# Nanobody replacements against the sulfur carrier protein ThiS

The target is the bacterial sulfur carrier protein ThiS.

Target sequence: MNLIVNGQPASFSFESGTVLDLLHAYSLEQKMVVVEIDGSIVPKPDWAATQLENGQRIELVHFVGGG

Starting nanobody (the binder), numbered sequentially along its chain: QWQLVESGGGLVQAGGSLRLSCTASGFTGGLNGKAWYRQTAGNEREWVAYISRLGATEYAKSVKGRFTISRDNAKNTVYLQMNSLKPEDTAVYYCATARYDEDTGEWISYWGQGTPVTVSS

A model of the two together, with the target as the first chain:
Amino acid sequence: MNLIVNGQPASFSFESGTVLDLLHAYSLEQKMVVVEIDGSIVPKPDWAATQLENGQRIELVHFVGGG
Amino acid sequence: QWQLVESGGGLVQAGGSLRLSCTASGFTGGLNGKAWYRQTAGNEREWVAYISRLGATEYAKSVKGRFTISRDNAKNTVYLQMNSLKPEDTAVYYCATARYDEDTGEWISYWGQGTPVTVSS
């Protein structure tokens, strides 16, 4: 699967996956992160059920240092 | 260098309202997305609300319908309007922002000092 993550092209071996799978690939599933897909926010309760689509623009906004 | 300053916290009775403010200073290149987090003693910070650079908003389930995040770009300020407050909303409220550094590939985060909110029953 090919995505644009934080403004950069990114390729993943999975052909289908969820927002949670993407966060796992970045080791962010346990971090303070806001997920935006094509300008829309995906809240944490929806991460496991939200399917990724090839070519989506994703922003992973990681709030570092806040516990 | 960015600084975030929260204000507007205090003591309020259940069912009441408060408006928190988060004013950014030091960086003039526009407003990145802003988040509100809250923290009780002995616990990790809990996400409350987020407003994106383009104005999209989202809320934690526990506050949706009661809290509203908004921004005033001319003042570099983000607000959290908290209505129908419950004792469970008692926490220190922090605003935060982050920017992605394309040169390093790292997120750089900025947090305010926190503003305490106490909701009495």
């Amino acid at each position: 699967m090919n995505l644009i993550v934080n403004g950069q092209p990114a390729s993943f071996s999975f052909e289908s996956g969820t927002v949670l799978d993407l966060l796992h690939a970045y080791s962010l599933e346990q971090k303070m992160v806001v997920v935006e897909i094509d300008g829309s926010i995906v809240p944490k309760p929806d991460w496991a059920a939200t399917q990724l689509e090839n070519g989506q623009r994703i922003e992973l906004v990681h709030f570092v240092g806040g516990g | 260098q960015w600084q975030l300053v929260e204000s507007g916290g205090g003591l309020v009775q259940a069912g009441g309202s408060l408006r928190l403010s988060c004013t950014a200073s030091g960086f003039t290149g526009g407003l990145n997305g802003k988040a509100w987090y809250r923290q009780t003693a002995g616990n990790e910070r809990e996400w409350v609300a987020y407003i994106s650079r383009l104005g999209a908003t989202e809320y934690a389930k526990s506050v949706k319908g009661r809290f509203t995040i908004s921004r005033d770009n001319a003042k570099n300020t983000v607000y959290l309007q908290m209505n129908s407050l419950k004792p469970e909303d008692t926490a220190v409220y922090y605003c935060a922002t982050a920017r992605y550094d394309e040169d390093t590939g790292e997120w750089i985060s900025y947090w305010g000092q926190g503003t305490p909110v106490t909701v009495s029953s």

All structures and binding effects described here are computed rather than measured.

## Step 1

Q: Binder Ala98 touches target Phe63, while binder Ser109 touches target Phe63 and Val64 and hydrogen-bonds to the backbone of His62 and Val64. What do A98V and S109R do together?

A: Predicted binding is reduced, and the starting design is kept. No reliable pose emerges, though either larger side chain may crowd target Phe63.

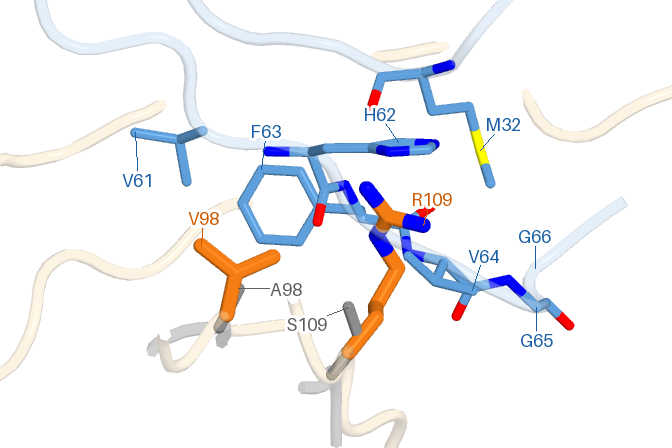
S109R and A98V overlaid on the earlier pose, with old side chains gray, new ones orange and target residues, including His62, Phe63 and Val64, blue. In every panel, a dashed line is a polar contact in that particular model; a bond that most other predictions lack is treated as absent in the text.

## Step 2

Q: Binder Trp107, in CDR3, lies against target Asn6, Leu60, Val61 and His62 and hydrogen-bonds to the Leu60 backbone. What follows from W107P?

A: The replacement is predicted to stabilize the complex and is carried forward. Pro107 touches target His62 and Val64, binder Tyr100 takes over the bond to Leu60, and binder Tyr50 gains packing against target Glu36. Proline may stiffen the loop in a suitable shape.

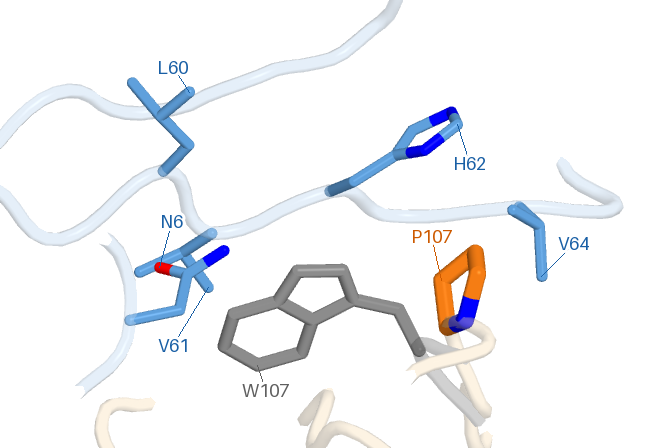
W107P beside target Asn6, Leu60, Val61, His62 and Val64.

## Step 3

Q: Binder Glu58 rests on target Ile41 and Pro43, and binder Tyr100 touches target Asn6 and bonds to the Leu60 backbone. How do E58Y and Y100K fare?

A: Predicted binding is greatly reduced, so neither is kept. The new contacts are uncertain. A ring may be too bulky at position 58, or missed at position 100.

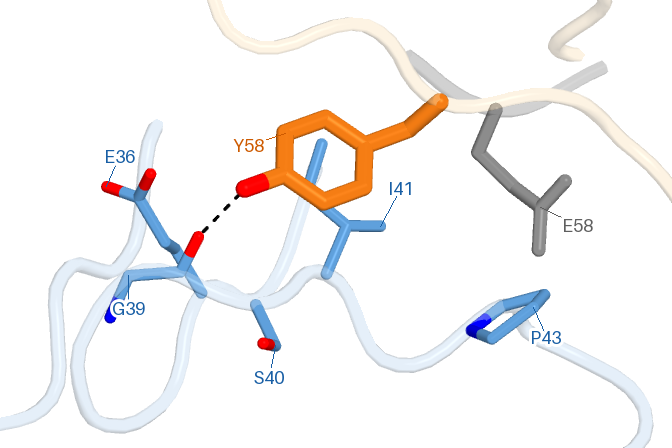
E58Y near target Glu36, Ile41 and Pro43.

## Step 4

Q: Binder Tyr50, in CDR2, contacts target Val34, Glu36, Ile41, Val61 and Phe63 and hydrogen-bonds to Glu36. What does Y50W do?

A: It is predicted to destabilize the complex strongly, and Tyr50 stays. The variant cannot be placed reliably. Tryptophan probably fits this largely hydrophobic patch poorly, and it lacks tyrosine's hydroxyl for target Glu36.

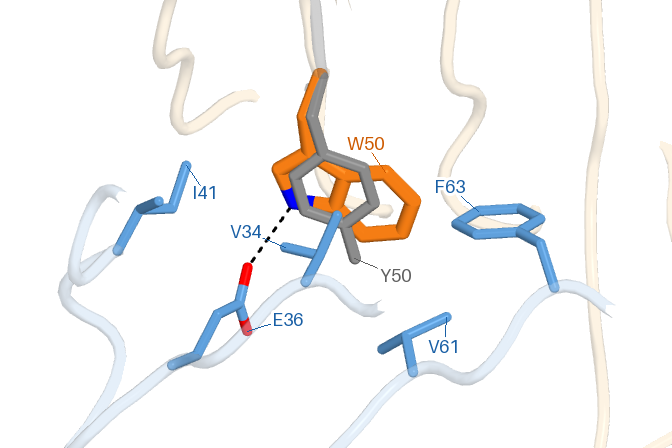
Y50W among target Val34, Glu36, Ile41, Val61 and Phe63.

## Step 5

Q: Binder Tyr50 bonds to target Glu36, and binder Glu58 touches target Ile41 and Pro43. What is the effect of Y50F with E58D?

A: The pair reduces predicted binding and is dropped. Asp58 keeps both contacts. Phe50 still meets target Val34, Ile41, Val61 and Phe63 but loses Glu36, making the missing hydroxyl the likelier cause.

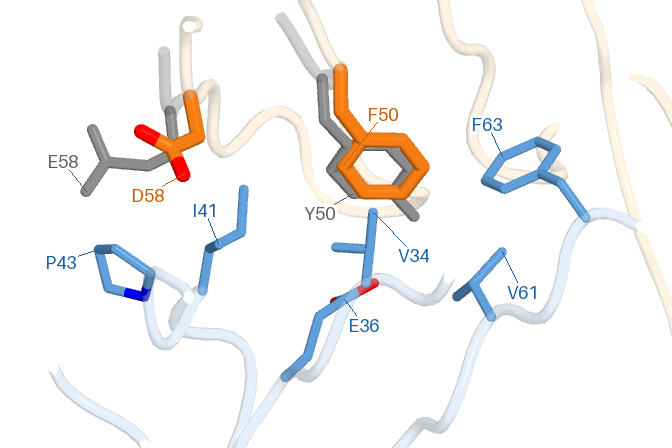
Y50F and E58D with target Val34, Glu36, Ile41 and Pro43.

## Step 6

Q: Binder Thr97, in CDR3, only grazes target Phe63. What happens with T97V?

A: Predicted binding is essentially unchanged, and the best design so far retains Thr97. The similarly sized valine is just as peripheral, which probably explains the result. Elsewhere, the backbone of binder Glu102 gains a hydrogen bond to target Gln8, while binder Ser109 loses its bond to target His62.

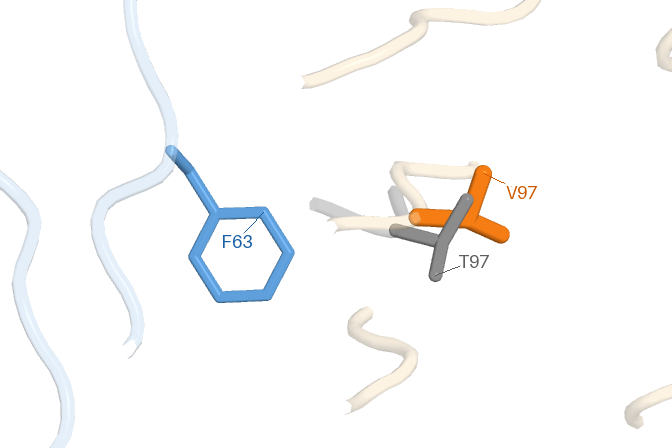
T97V with target Phe63.

## Step 7

Q: Binder Tyr50 and Ala98 both touch target Phe63, and Tyr50 also bonds to target Glu36. What comes of combining Y50W and A98V?

A: A large destabilization is predicted, and both are discarded. There is no dependable pose to inspect. Y50W alone has a similar effect in step 4, so the part played by Val98 is unclear.

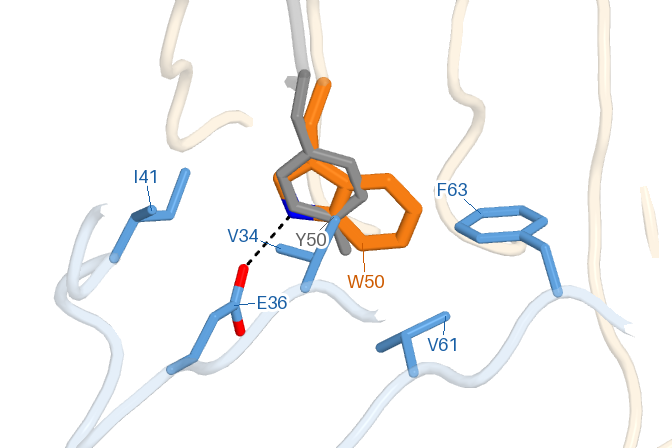
Y50W beside target Val34, Glu36, Ile41, Val61 and Phe63.

## Step 8

Q: Binder Tyr50 and Glu58 share target Ile41 and also reach target Glu36 and Pro43, respectively. What do Y50F and E58Y do?

A: Predicted binding is sharply reduced, and the pair is set aside. Its contacts cannot be assigned with confidence. The loss exceeds that in step 5, which differs only by having Asp58, suggesting that tyrosine suits this position poorly.

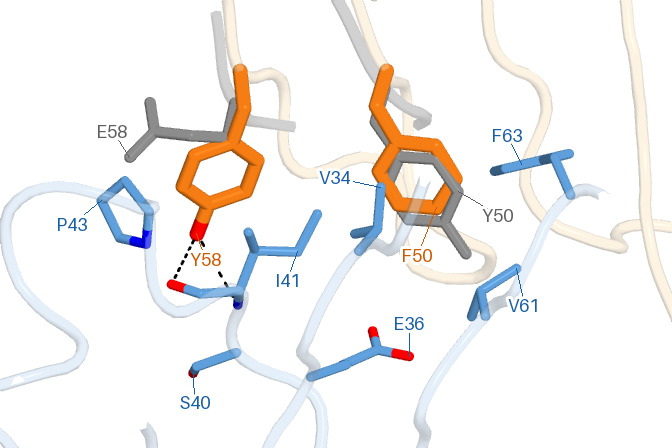
Y50F and E58Y near target Glu36, Ile41, Pro43 and Phe63.

## Step 9

Q: Binder Ala98 sits against target Phe63, and binder Tyr100 engages target Asn6 and Leu60. How does the complex respond to A98G with Y100K?

A: It is predicted to be much less stable, so neither replacement is kept. No trustworthy pose results. Glycine removes a packing methyl group and may loosen the loop, but Y100K, shared with step 3, could also be responsible.

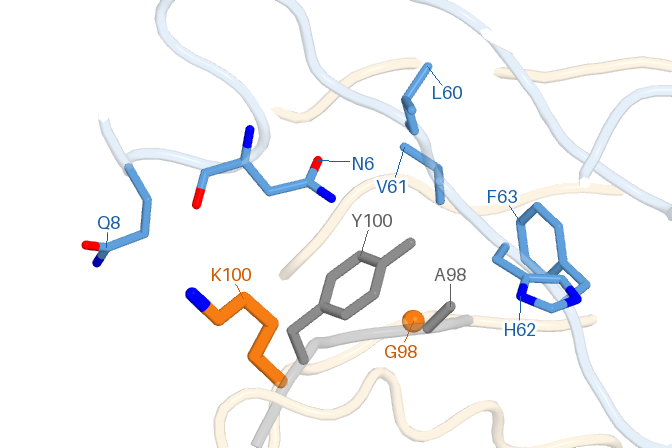
Y100K and A98G overlaid on the earlier pose, near target Asn6, Leu60 and Phe63.

## Step 10

Q: Binder Tyr100 touches target Asn6 and hydrogen-bonds to the Leu60 backbone. What does Y100D do alone?

A: Predicted binding is reduced, and Tyr100 stays. The binding geometry is uncertain, but a short, charged aspartate probably cannot reproduce the ring's reach or packing.

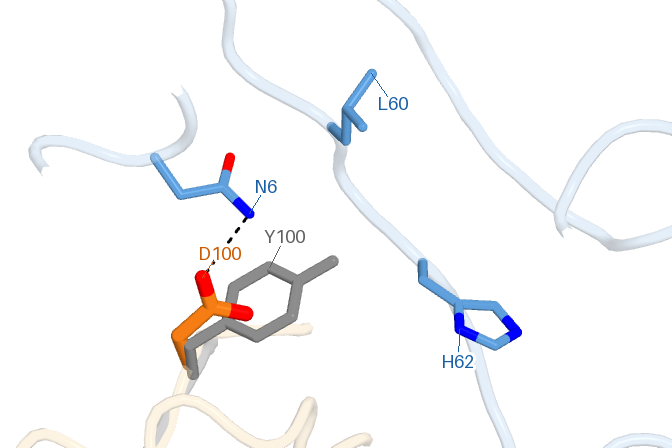
Y100D with target Asn6, Leu60 and His62.

## Step 11

Q: Binder Tyr50 covers the target's hydrophobic patch around Val34 and Ile41 and bonds to Glu36. What is the effect of Y50F by itself?

A: The replacement is predicted to destabilize the complex and is not kept. Phe50 preserves the hydrophobic contacts but neither touches nor bonds to target Glu36. Since only the hydroxyl is removed, that interaction appears to matter.

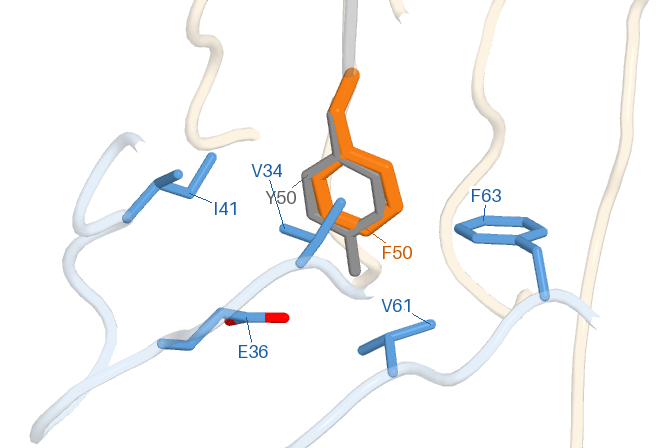
Y50F among target Val34, Glu36, Ile41, Val61 and Phe63.

## Step 12

Q: Binder Ala56, in CDR2, touches target Ile41, while binder Tyr100 meets target Asn6 and Leu60. What follows from A56G and Y100R?

A: Together they reduce predicted binding and are dropped. Arg100 maintains the Asn6 contact and the Leu60 backbone bond. Gly56 hardly reaches Ile41, however, and binder Tyr50 loses its packing against target Glu36. Looser CDR2 packing may contribute, though the arginine cannot be ruled out.

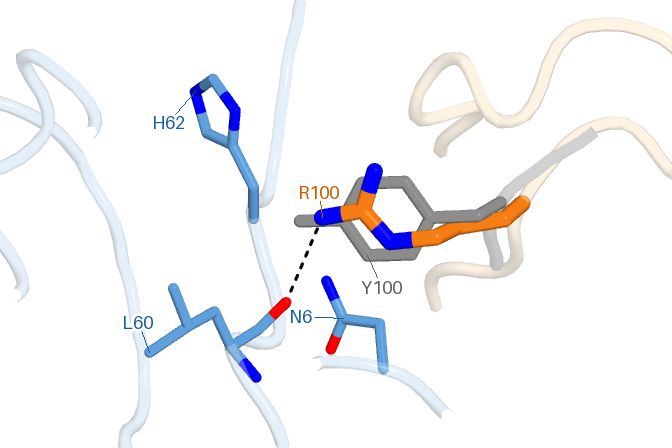
Y100R with target Asn6, Leu60 and His62.

## Step 13

Q: Binder Ser109 lies against target Phe63 and Val64 and hydrogen-bonds to the backbone of His62 and Val64. What does S109D do?

A: Predicted binding is greatly reduced, so Ser109 remains. Modelling gives no reliable arrangement. A carboxylate would probably be costly to bury here, and it cannot donate a hydrogen bond as serine's hydroxyl can.

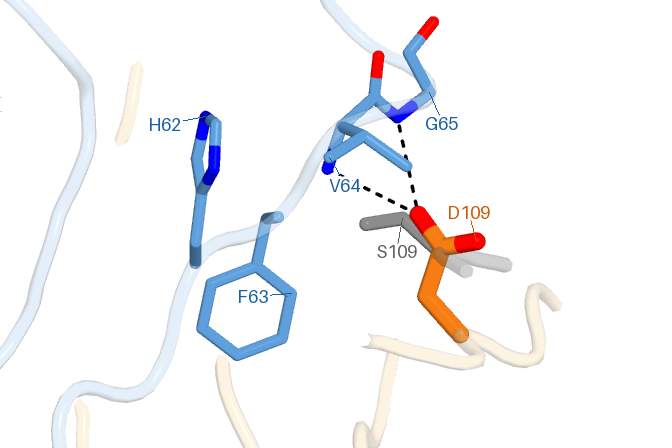
S109D beside target His62, Phe63, Val64 and Gly65.

## Step 14

Q: Binder Tyr50 bonds to target Glu36 amid hydrophobic contacts, and binder Tyr100 reaches target Asn6 and Leu60. How do Y50L and Y100L fare?

A: They are predicted to destabilize the complex severely, and both tyrosines stay. No convincing pose is found. Losing both ring and hydroxyl at position 50 is a plausible cause, but this step does not separate the replacements.

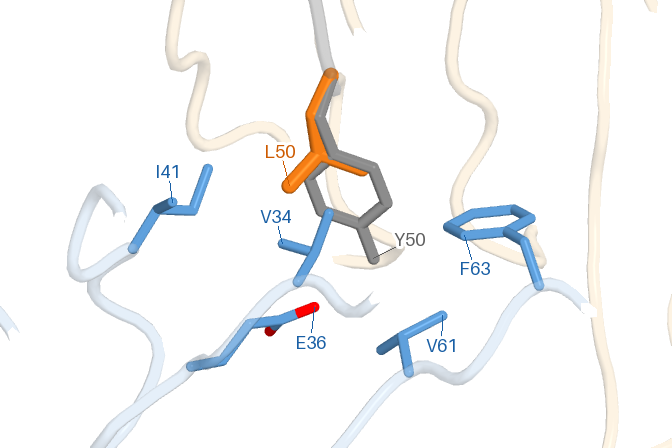
Y50L overlaid on the earlier pose, among target Val34, Glu36, Ile41, Val61 and Phe63.

## Step 15

Q: Neither binder Gly33, in CDR1, nor binder Glu102, in CDR3, contacts the target consistently. What happens with G33R and E102K?

A: Predicted binding is improved, and both join the best design so far. Arg33 forms a salt bridge with target Glu59 and touches Val61. Lys102 makes no lasting contact, and binder Ala56 loses target Ile41. The salt bridge is the likeliest reason, although the charge reversal at position 102 may contribute.

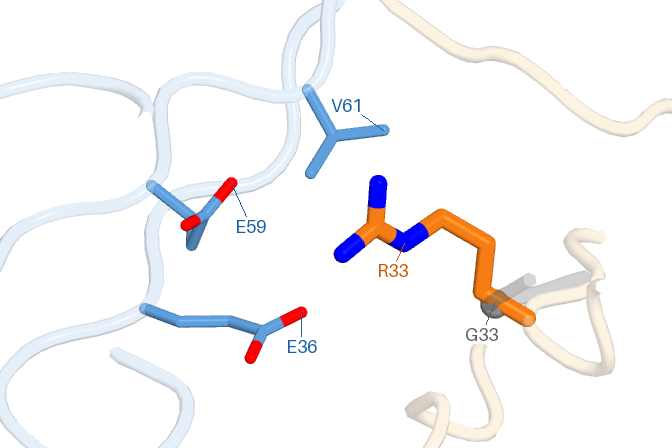
G33R with target Glu36, Glu59 and Val61.

## Step 16

Q: Binder Arg33 meets target Glu59 and Val61, and binder Tyr100 now touches and hydrogen-bonds to both target Asn6 and Leu60. What do R33T and Y100A do?

A: Predicted binding is steeply reduced, and neither is kept. Both shorter residues lose regular contact with the target, which probably outweighs a contact that binder Tyr50 gains with target Val61.

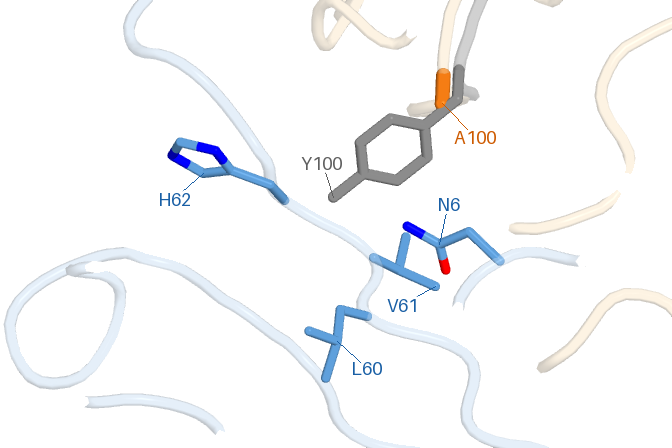
Y100A near target Asn6, Leu60, Val61 and His62.

## Step 17

Q: Binder Thr97 just brushes target Phe63, while binder Tyr100 bonds to target Asn6 and Leu60. What is the effect of T97I with Y100P?

A: The pair is predicted to destabilize the complex greatly and is discarded. Ile97 remains marginal, and Pro100 has no consistent target partner. The lost tyrosine contacts, perhaps with a loop distorted by proline, are the likely cause.

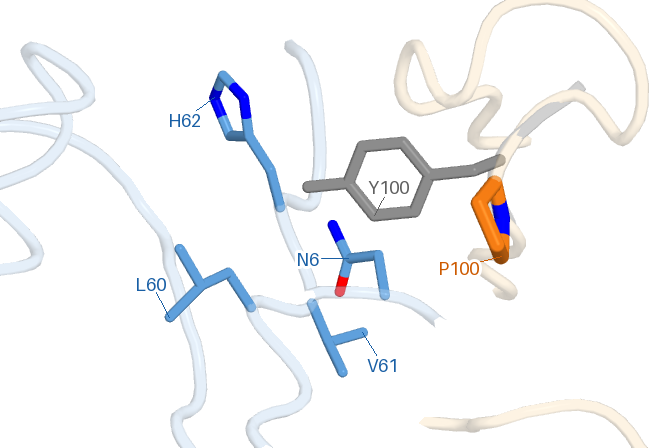
Y100P near target Asn6, Leu60, Val61 and His62.

## Step 18

Q: Binder Tyr100 hydrogen-bonds to target Asn6 and Leu60, and binder Ser109 to the target backbone at His62 and Val64. What comes of Y100L with S109T?

A: The combination is predicted to stabilize the complex and is carried forward. Leu100 touches only target Asn6. Thr109 keeps the packing against target Phe63 and Val64 and the Val64 bond, but not the His62 bond. Binder Arg45 gains a hydrogen bond to the backbone of target Gly66. Threonine's extra methyl may improve the fit, but the contacts do not clearly explain the gain.

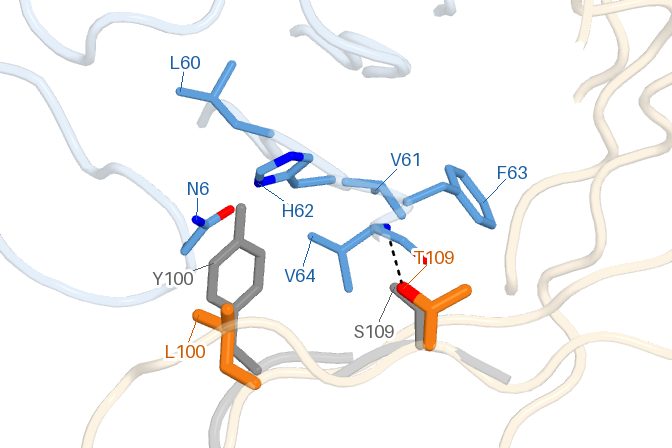
S109T and Y100L with target Asn6, Leu60, His62, Phe63 and Val64.

## Step 19

Q: Binder Leu100 touches target Asn6, and binder Pro107 rests on target His62 and Val64. What do L100Y and P107W do?

A: Predicted binding is reduced, so Leu100 and Pro107 stay. Tyr100 touches target Asn6, while Trp107 contacts target Asn6, Leu60, Val61 and His62 and bonds to the Leu60 backbone. Binder Arg33 adds a salt bridge to target Glu36, and binder Thr109 a bond to the target His62 backbone. These added contacts do not explain the loss, which may reflect loop shape.

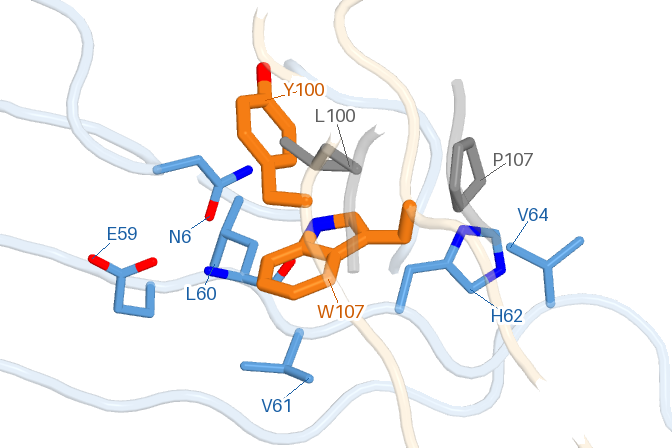
P107W and L100Y with target Asn6, Leu60, Val61, His62 and Val64.

## The best design and what ThiS wants from a binder

The best design overall comes from step 18 and carries G33R, Y100L, E102K, W107P and S109T. Its predicted binding is greatly improved over the start, and its interface is modelled with moderate confidence.

Final sequence: QWQLVESGGGLVQAGGSLRLSCTASGFTGGLNRKAWYRQTAGNEREWVAYISRLGATEYAKSVKGRFTISRDNAKNTVYLQMNSLKPEDTAVYYCATARLDKDTGEPITYWGQGTPVTVSS

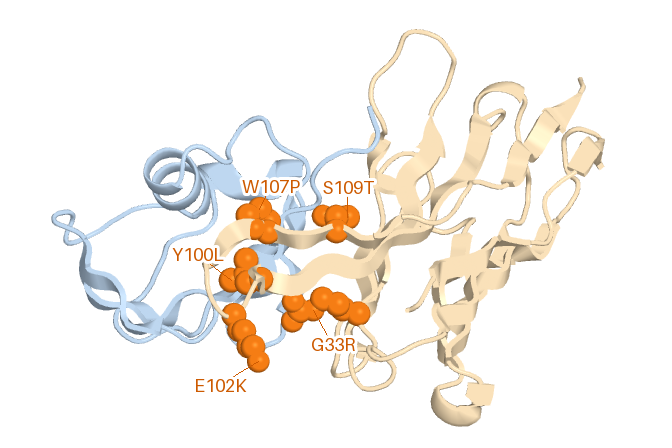
The whole final complex, with the target pale blue, the binder pale orange and side chains that differ from the start as orange spheres.

The predictions favor a binder that surrounds target Phe63 with small Ala35, Ala96 and Ala98 and aromatic Tyr37 and Trp111. Binder Thr109 and Trp111 hydrogen-bond to the target backbone at Val64, and binder Arg45 does so at Gly66. Position 109 appears to need a small hydroxyl-bearing side chain: aspartate is strongly disfavored, and arginine is disfavored alongside A98V.

At binder position 50, the predictions favor tyrosine over phenylalanine or tryptophan, with its ring on target Val34 and Ile41 and a hydrogen bond to Glu36. Binder Glu58 covers target Ile41 and Pro43, and both variants with tyrosine there fare poorly. Binder Arg33, introduced together with Lys102, supplies a positive partner for target Glu59.

In CDR3, the predictions favor proline over tryptophan at 107, and leucine at 100 when paired with Thr109. Every variant with a charged residue, alanine or proline at 100 has reduced predicted binding, so these are choices to avoid, although only aspartate is tested alone.